Scientist: One glutamate stands out at this site, a negative charge at the start of an otherwise hydrophobic strand. It belongs to our target, an ImmA/IrrE family metallo-endopeptidase from a Chloroflexota bacterium, and the binder is a nanobody.

Target: MLHGRARAIEVWRSHHLSIPVDLQRLVSDLELEIVLFPFKGRVNEMIVGETIGLRPGLPRPWFRWFVAHAVGHYVMHVGSTFELEPWQWVNRARDEWQAEEFAACLLGGPDGWSYSARRLGIPDEKYLLVQKLTGPGG

Starting nanobody: EVQLVESGGGLVQAGGSLRLSCVASGITSDSRSYAWYRQPPGNERDWVATISKRFTANADSVKGRFTVSRDNAKNTLYLQMNSLEPEDTATYYCWDISNWIWGQGTLVTVSS

How do they meet?

Colleague: The structures and binding effects here are all computed, and none is measured. Numbering runs sequentially along each chain, without an antibody scheme. That glutamate, Glu33, forms a salt bridge with the binder's Arg54. The binder's framework residues Tyr37 and Trp47 cover the target's Leu36, while CDR3 reaches the target's Gln24, Arg60 and Phe63.

Scientist: What happens with glutamine in place of the binder's Asp30 in CDR1, plus lysines for Thr50 and Ser52 and tyrosine for Arg54 in CDR2?

Colleague: That design is predicted to bind far more weakly, with no reliable pose. Asp30 has no steady contact, but Thr50 rests on the target's Val35, and Ser52 and Arg54 engage Glu33. Tyrosine cannot keep the salt bridge, and the lysines may crowd the strand.

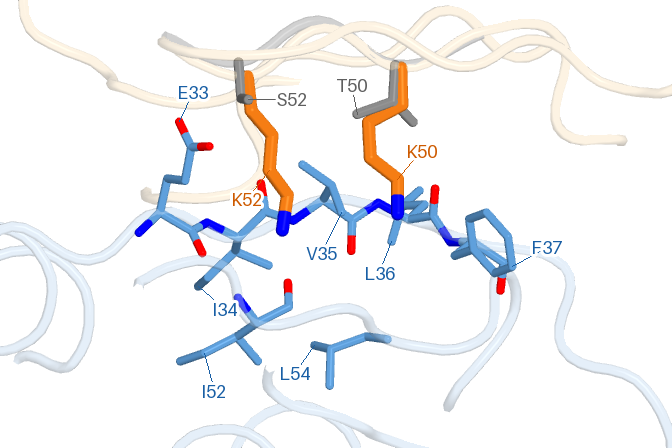
Lysines 50 and 52, overlaid on the earlier pose near target Glu33 to Phe37, with old side chains gray, new ones orange and target residues blue. Throughout, dashed lines are the polar contacts of just the one model drawn; some don't hold up in repeat predictions, and the text doesn't count them.

Scientist: And isoleucine in place of Ser33, methionine for Ala35, arginine for Ser52 and glycine for Trp100?

Colleague: The set is computed to be strongly unfavorable, again without a dependable pose. Ser33 hydrogen-bonds to the target's Ile34 backbone, which isoleucine's side chain cannot do, and glycine removes the ring lying against the target's Arg60 and Phe63. Added bulk at 35 and 52 may also hurt.

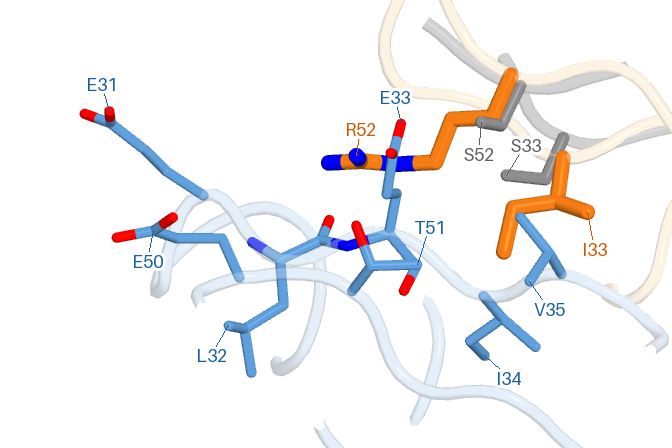
Arg52 and Ile33, overlaid on the earlier pose near target Glu33, Ile34 and Val35.

Scientist: What about asparagine in place of Asp30 and lysine in place of Phe55?

Colleague: Predicted binding is weaker. Position 30 still has no steady partner. Phe55 sits against the target's Thr51, whereas lysine only grazes Thr51 and Val35, so lost packing is a plausible cause.

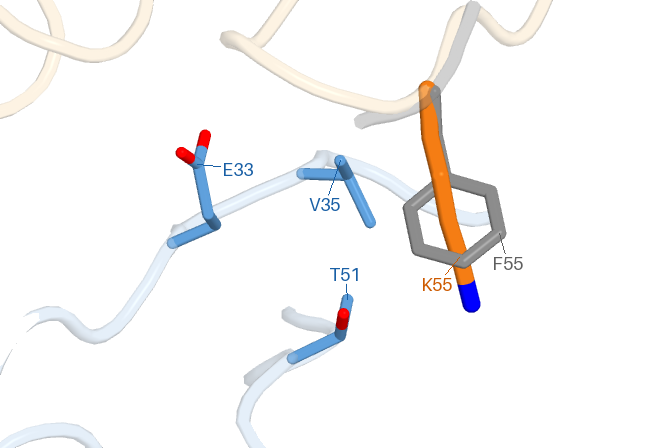
Lysine in place of Phe55, with target Glu33, Val35 and Thr51.

Scientist: Suppose we have serine in place of Arg32 and valine in place of Ala57?

Colleague: This design is predicted to bind more tightly and becomes the incumbent, the one later substitutions build on. Neither residue at 32 holds a contact. Ala57 merely brushes the target's Leu36, while valine reaches Phe37. That extra hydrophobic contact probably helps, though the substitutions aren't separated.

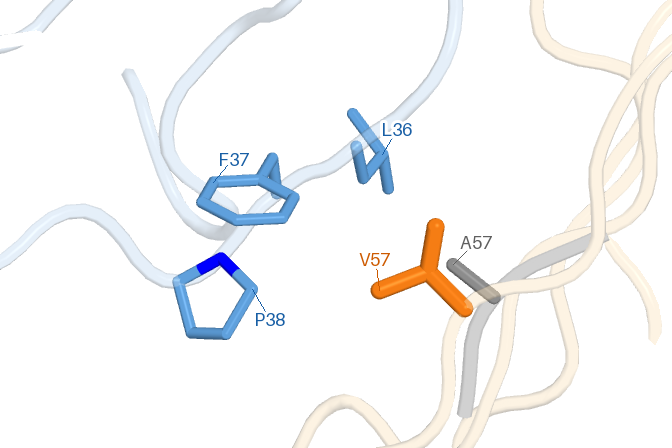
Valine in place of Ala57, with target Leu36, Phe37 and Pro38.

Scientist: How about arginine in place of Ala35, lysine for Ser52, phenylalanine for Val57 and glycine for Asn99?

Colleague: Together they are computed to be very unfavorable, and no convincing pose emerges. Asn99 has little contact to lose, but Ala35, Ser52 and Val57 face the target's strand at Leu36, Glu33 and Phe37. Larger side chains may not fit there.

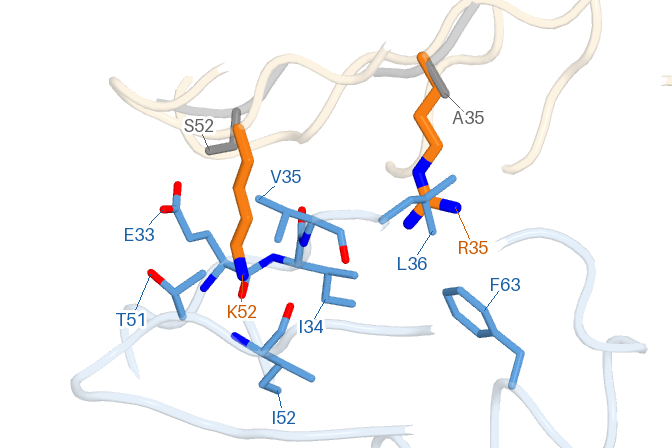
Lys52 and Arg35, overlaid on the earlier pose near target Glu33 to Leu36.

Scientist: In CDR3, what of threonine in place of Ser98 and histidine in place of Trp100?

Colleague: Much weaker binding is predicted. Threonine keeps serine's contact with the target's Gln24, and histidine still touches Arg60 and Phe63, even adding a hydrogen bond to Arg60. The contacts don't explain the drop, although histidine offers less hydrophobic surface than tryptophan.

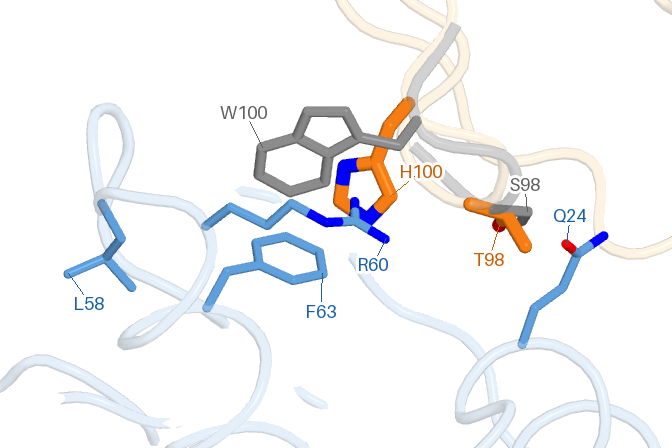
His100 and Thr98, with target Gln24, Arg60 and Phe63.

Scientist: And methionine in place of Trp95, with arginine in place of Asn99?

Colleague: The pair is computed to be favorable, giving a new incumbent. Methionine largely gives up tryptophan's contact with the target's Leu36, but the long arginine lies against Gln24, which asparagine hardly reaches. Bonds along the strand also shift: the binder's Thr50 gains one to the Leu36 backbone, and Ser33 switches from Ile34 to Glu33. The benefit may come from this resettling.

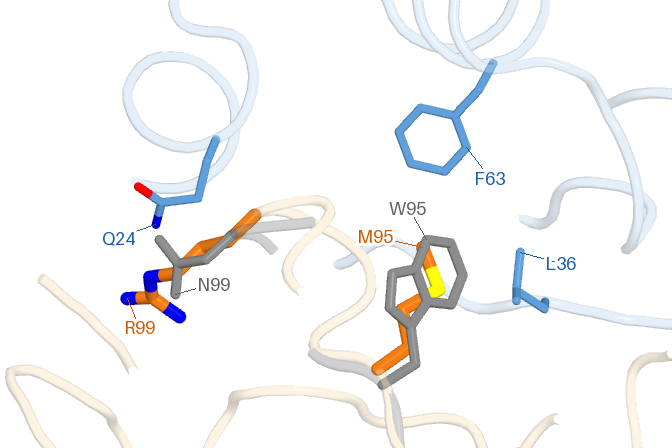
Arg99 and Met95, with target Gln24, Leu36 and Phe63.

Scientist: What does glycine in place of Ser52 do alongside leucine in place of Ile97?

Colleague: The design is predicted to bind much more weakly. Position 52 has little contact either way. Leucine keeps the target's Leu36 and Phe63 but loses isoleucine's hold on Ile34 and Val35, and the binder's Thr50 loses its backbone bond. Those losses may matter in this combination.

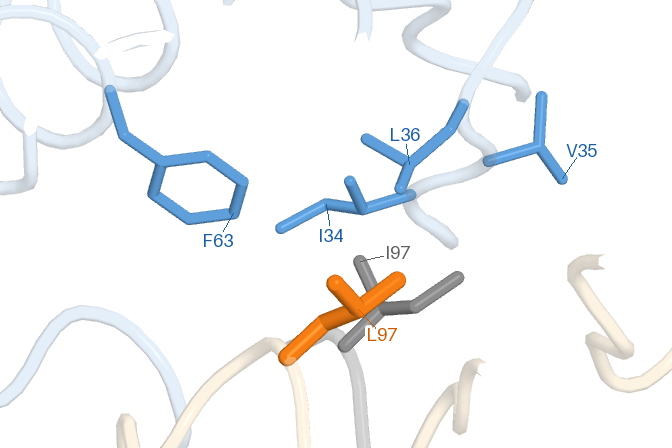
Leucine in place of Ile97, with target Ile34, Val35, Leu36 and Phe63.

Scientist: And glycine in place of Ser52 with threonine in place of Phe55?

Colleague: Predicted binding is essentially unchanged, so the incumbent stays. Threonine preserves the contact with the target's Val35 and bonds to Glu33 through both hydroxyl and backbone. Losses elsewhere may offset that, as the binder's Val57 leaves Pro38 and Ile97 leaves Ile34.

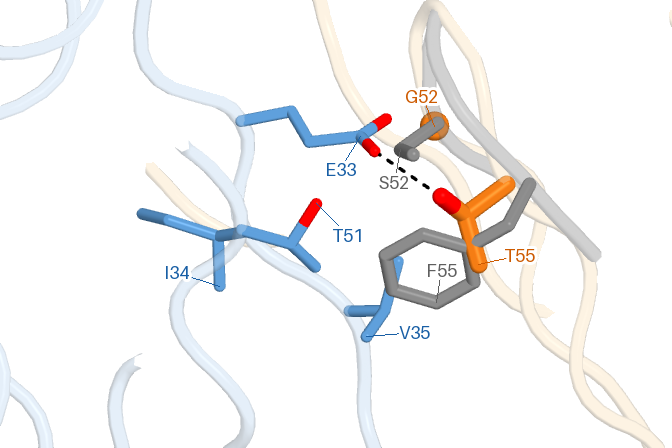
Thr55 and Gly52 near target Glu33, Val35 and Thr51, with the old binder overlaid on the new pose.

Scientist: What about glycine in place of Ser52 with asparagine in place of Ser98?

Colleague: That is computed to be unfavorable. Ser98 touches the target's Gln24 and Ile34, whereas asparagine keeps only Gln24, without a hydrogen bond. The binder's Ile97 also slips off Val35, so thinner packing may be responsible.

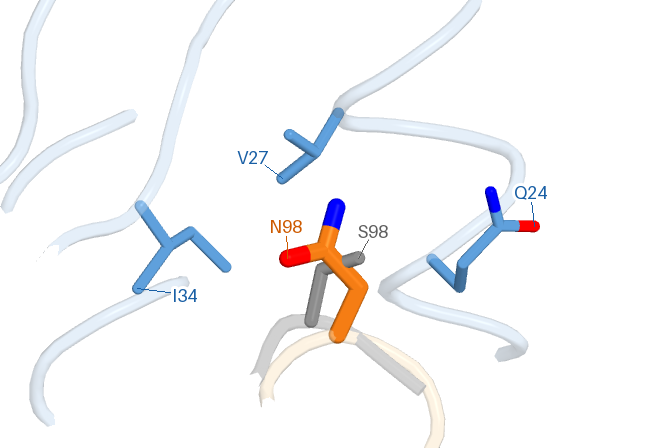
Asparagine in place of Ser98, with target Gln24, Val27 and Ile34.

Scientist: Take phenylalanine in place of Ser52, threonine for Ser98, lysine for Arg99 and tyrosine for Trp100.

Colleague: Predicted binding is far weaker, and the pose becomes uncertain. The CDR3 substitutions alter residues meeting the target's Gln24, Arg60 and Phe63, while phenylalanine may be too large beside Glu33. No single cause can be picked out.

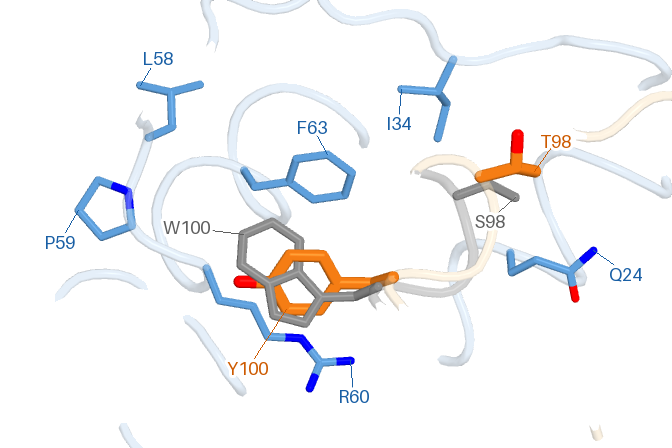
Tyr100 and Thr98, overlaid on the earlier pose near target Gln24, Arg60 and Phe63.

Scientist: What if glycine in place of Ser52 comes with threonine for Phe55, leucine for Ile97 and asparagine for Ser98?

Colleague: This combination is predicted to bind more tightly and takes over as incumbent. Thr55 bonds to the target's Glu33, and Leu97 holds Leu36 and Phe63, as in the pairs. Now, though, Asn98 hydrogen-bonds to the target's Gln24, as do the binder's Ser29 and Ser31, with Ser31 also bonding to Ser28. This polar network may explain why substitutions that give no gain in pairs help together.

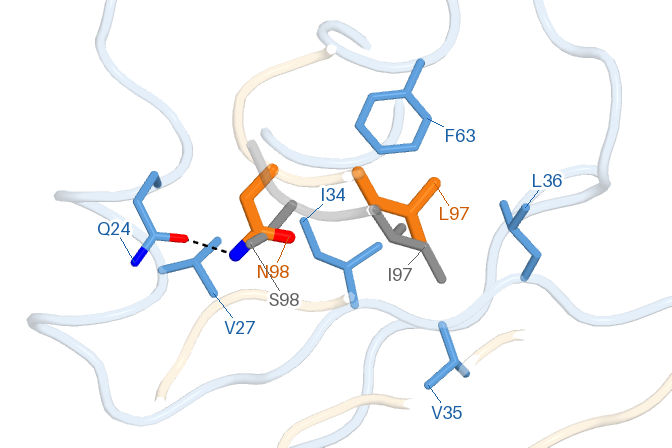
Leu97 and Asn98, with target Gln24, Ile34, Leu36 and Phe63.

Scientist: How does isoleucine in place of Thr50 fare with methionine in place of Trp100?

Colleague: It is computed to be highly unfavorable, leaving no trustworthy pose. Thr50 touches the target's Val35 and bonds to the Leu36 backbone, but isoleucine has no hydroxyl. Methionine lacks tryptophan's broad face for Arg60 and Phe63. Either loss could matter.

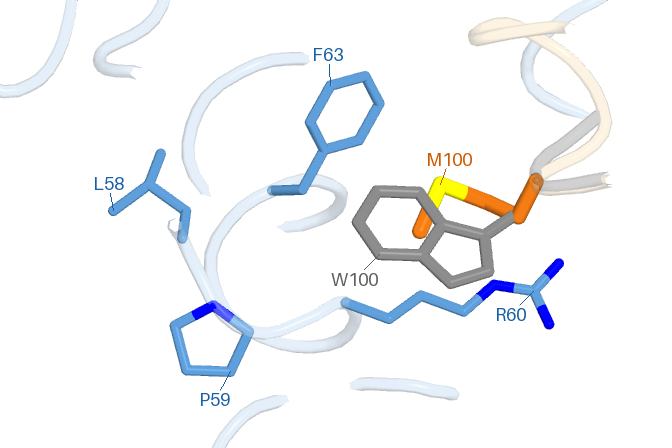
Methionine in place of Trp100, overlaid on the earlier pose near target Arg60 and Phe63.

Scientist: And aspartate in place of Ser33, with glycine in place of Leu97?

Colleague: The design is predicted to bind far more weakly and has no clear pose. Glycine removes the side chain covering the target's Leu36 and Phe63. Aspartate replaces a serine bonded to the Ile34 backbone and may repel nearby Glu33.

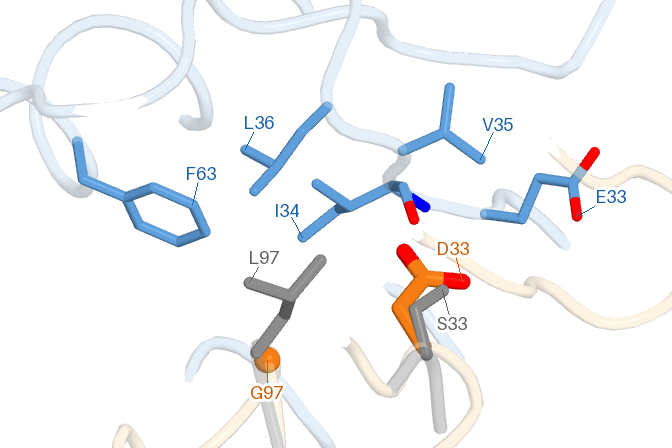
Gly97 and Asp33, overlaid on the earlier pose near target Glu33, Ile34, Leu36 and Phe63.

Scientist: What about proline in place of Ser29, glycine for Ser31, glutamine for Ser32 and alanine for Val57?

Colleague: These are computed to be unfavorable. Position 32 stays marginal, but the serines' bonds to the target's Gln24 and Ser28 vanish, as does Asn98's bond, and alanine only skims Phe37. A new salt bridge from the binder's Asp60 to the target's Lys40 apparently doesn't compensate.

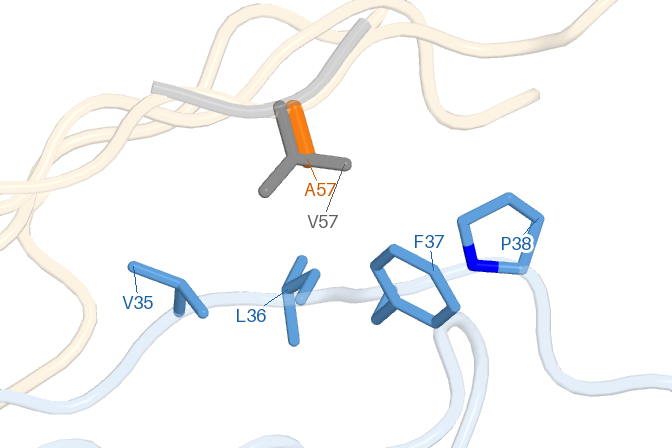
Alanine in place of Val57, with target Val35 to Pro38.

Scientist: And tyrosines in place of Ser29 and Ser33?

Colleague: Weaker binding is predicted. Tyr29 finds no steady partner, and Tyr33 trades the bond to the target's Ile34 backbone for packing against Gln24 and Ile34. The binder's Ser31 and Asn98 also lose their bonds to Gln24, suggesting that the rings disturb the network.

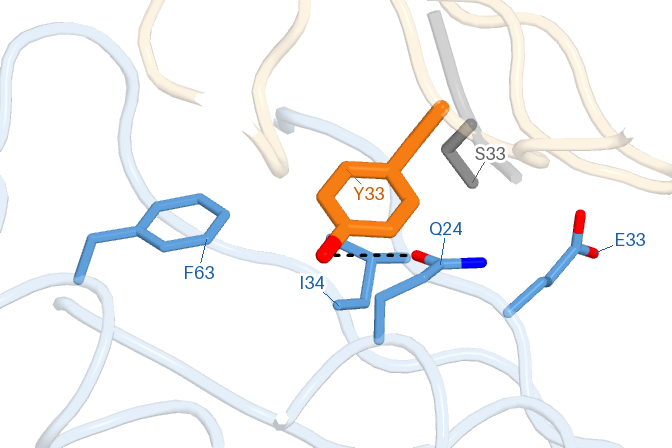
Tyrosine in place of Ser33, with target Gln24, Glu33, Ile34 and Phe63.

Scientist: Which design comes out best, then?

Colleague: The incumbent carrying Ser32, Gly52, Thr55, Val57, Met95, Leu97, Asn98 and Arg99. It has a confident modelled interface and is predicted to bind far more tightly than the start.

Final nanobody: EVQLVESGGGLVQAGGSLRLSCVASGITSDSSSYAWYRQPPGNERDWVATIGKRTTVNADSVKGRFTVSRDNAKNTLYLQMNSLEPEDTATYYCMDLNRWIWGQGTLVTVSS

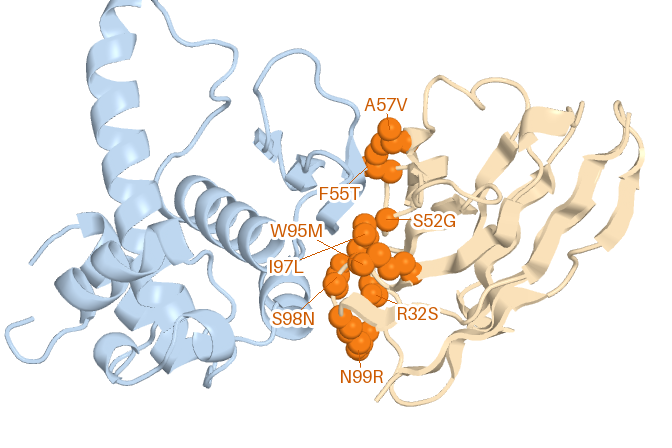
The final complex, with the target pale blue, the binder pale orange and side chains that differ from the start as orange spheres.

Scientist: So what does this target want from a binder?

Colleague: The predictions favor polar partners for the target's Glu33, here Arg54 and Thr55, and small hydroxyl side chains at binder positions 33 and 50 to bond with the strand's backbone. Compact hydrogen-bonding residues at 29, 31 and 98 suit the target's Gln24, with Arg99 alongside. The hydrophobic surface from the target's Val35 to Pro38, together with Phe63, is covered by the binder's Tyr37, Trp47, Val57, Leu97 and Trp100.

The predictions disfavor bulk at binder position 52 and replacing Ser33, Thr50 or Trp100, though those substitutions always come with others. They also favor judging substitutions in combination, since one that accompanies a loss in one setting can belong to a gain in another.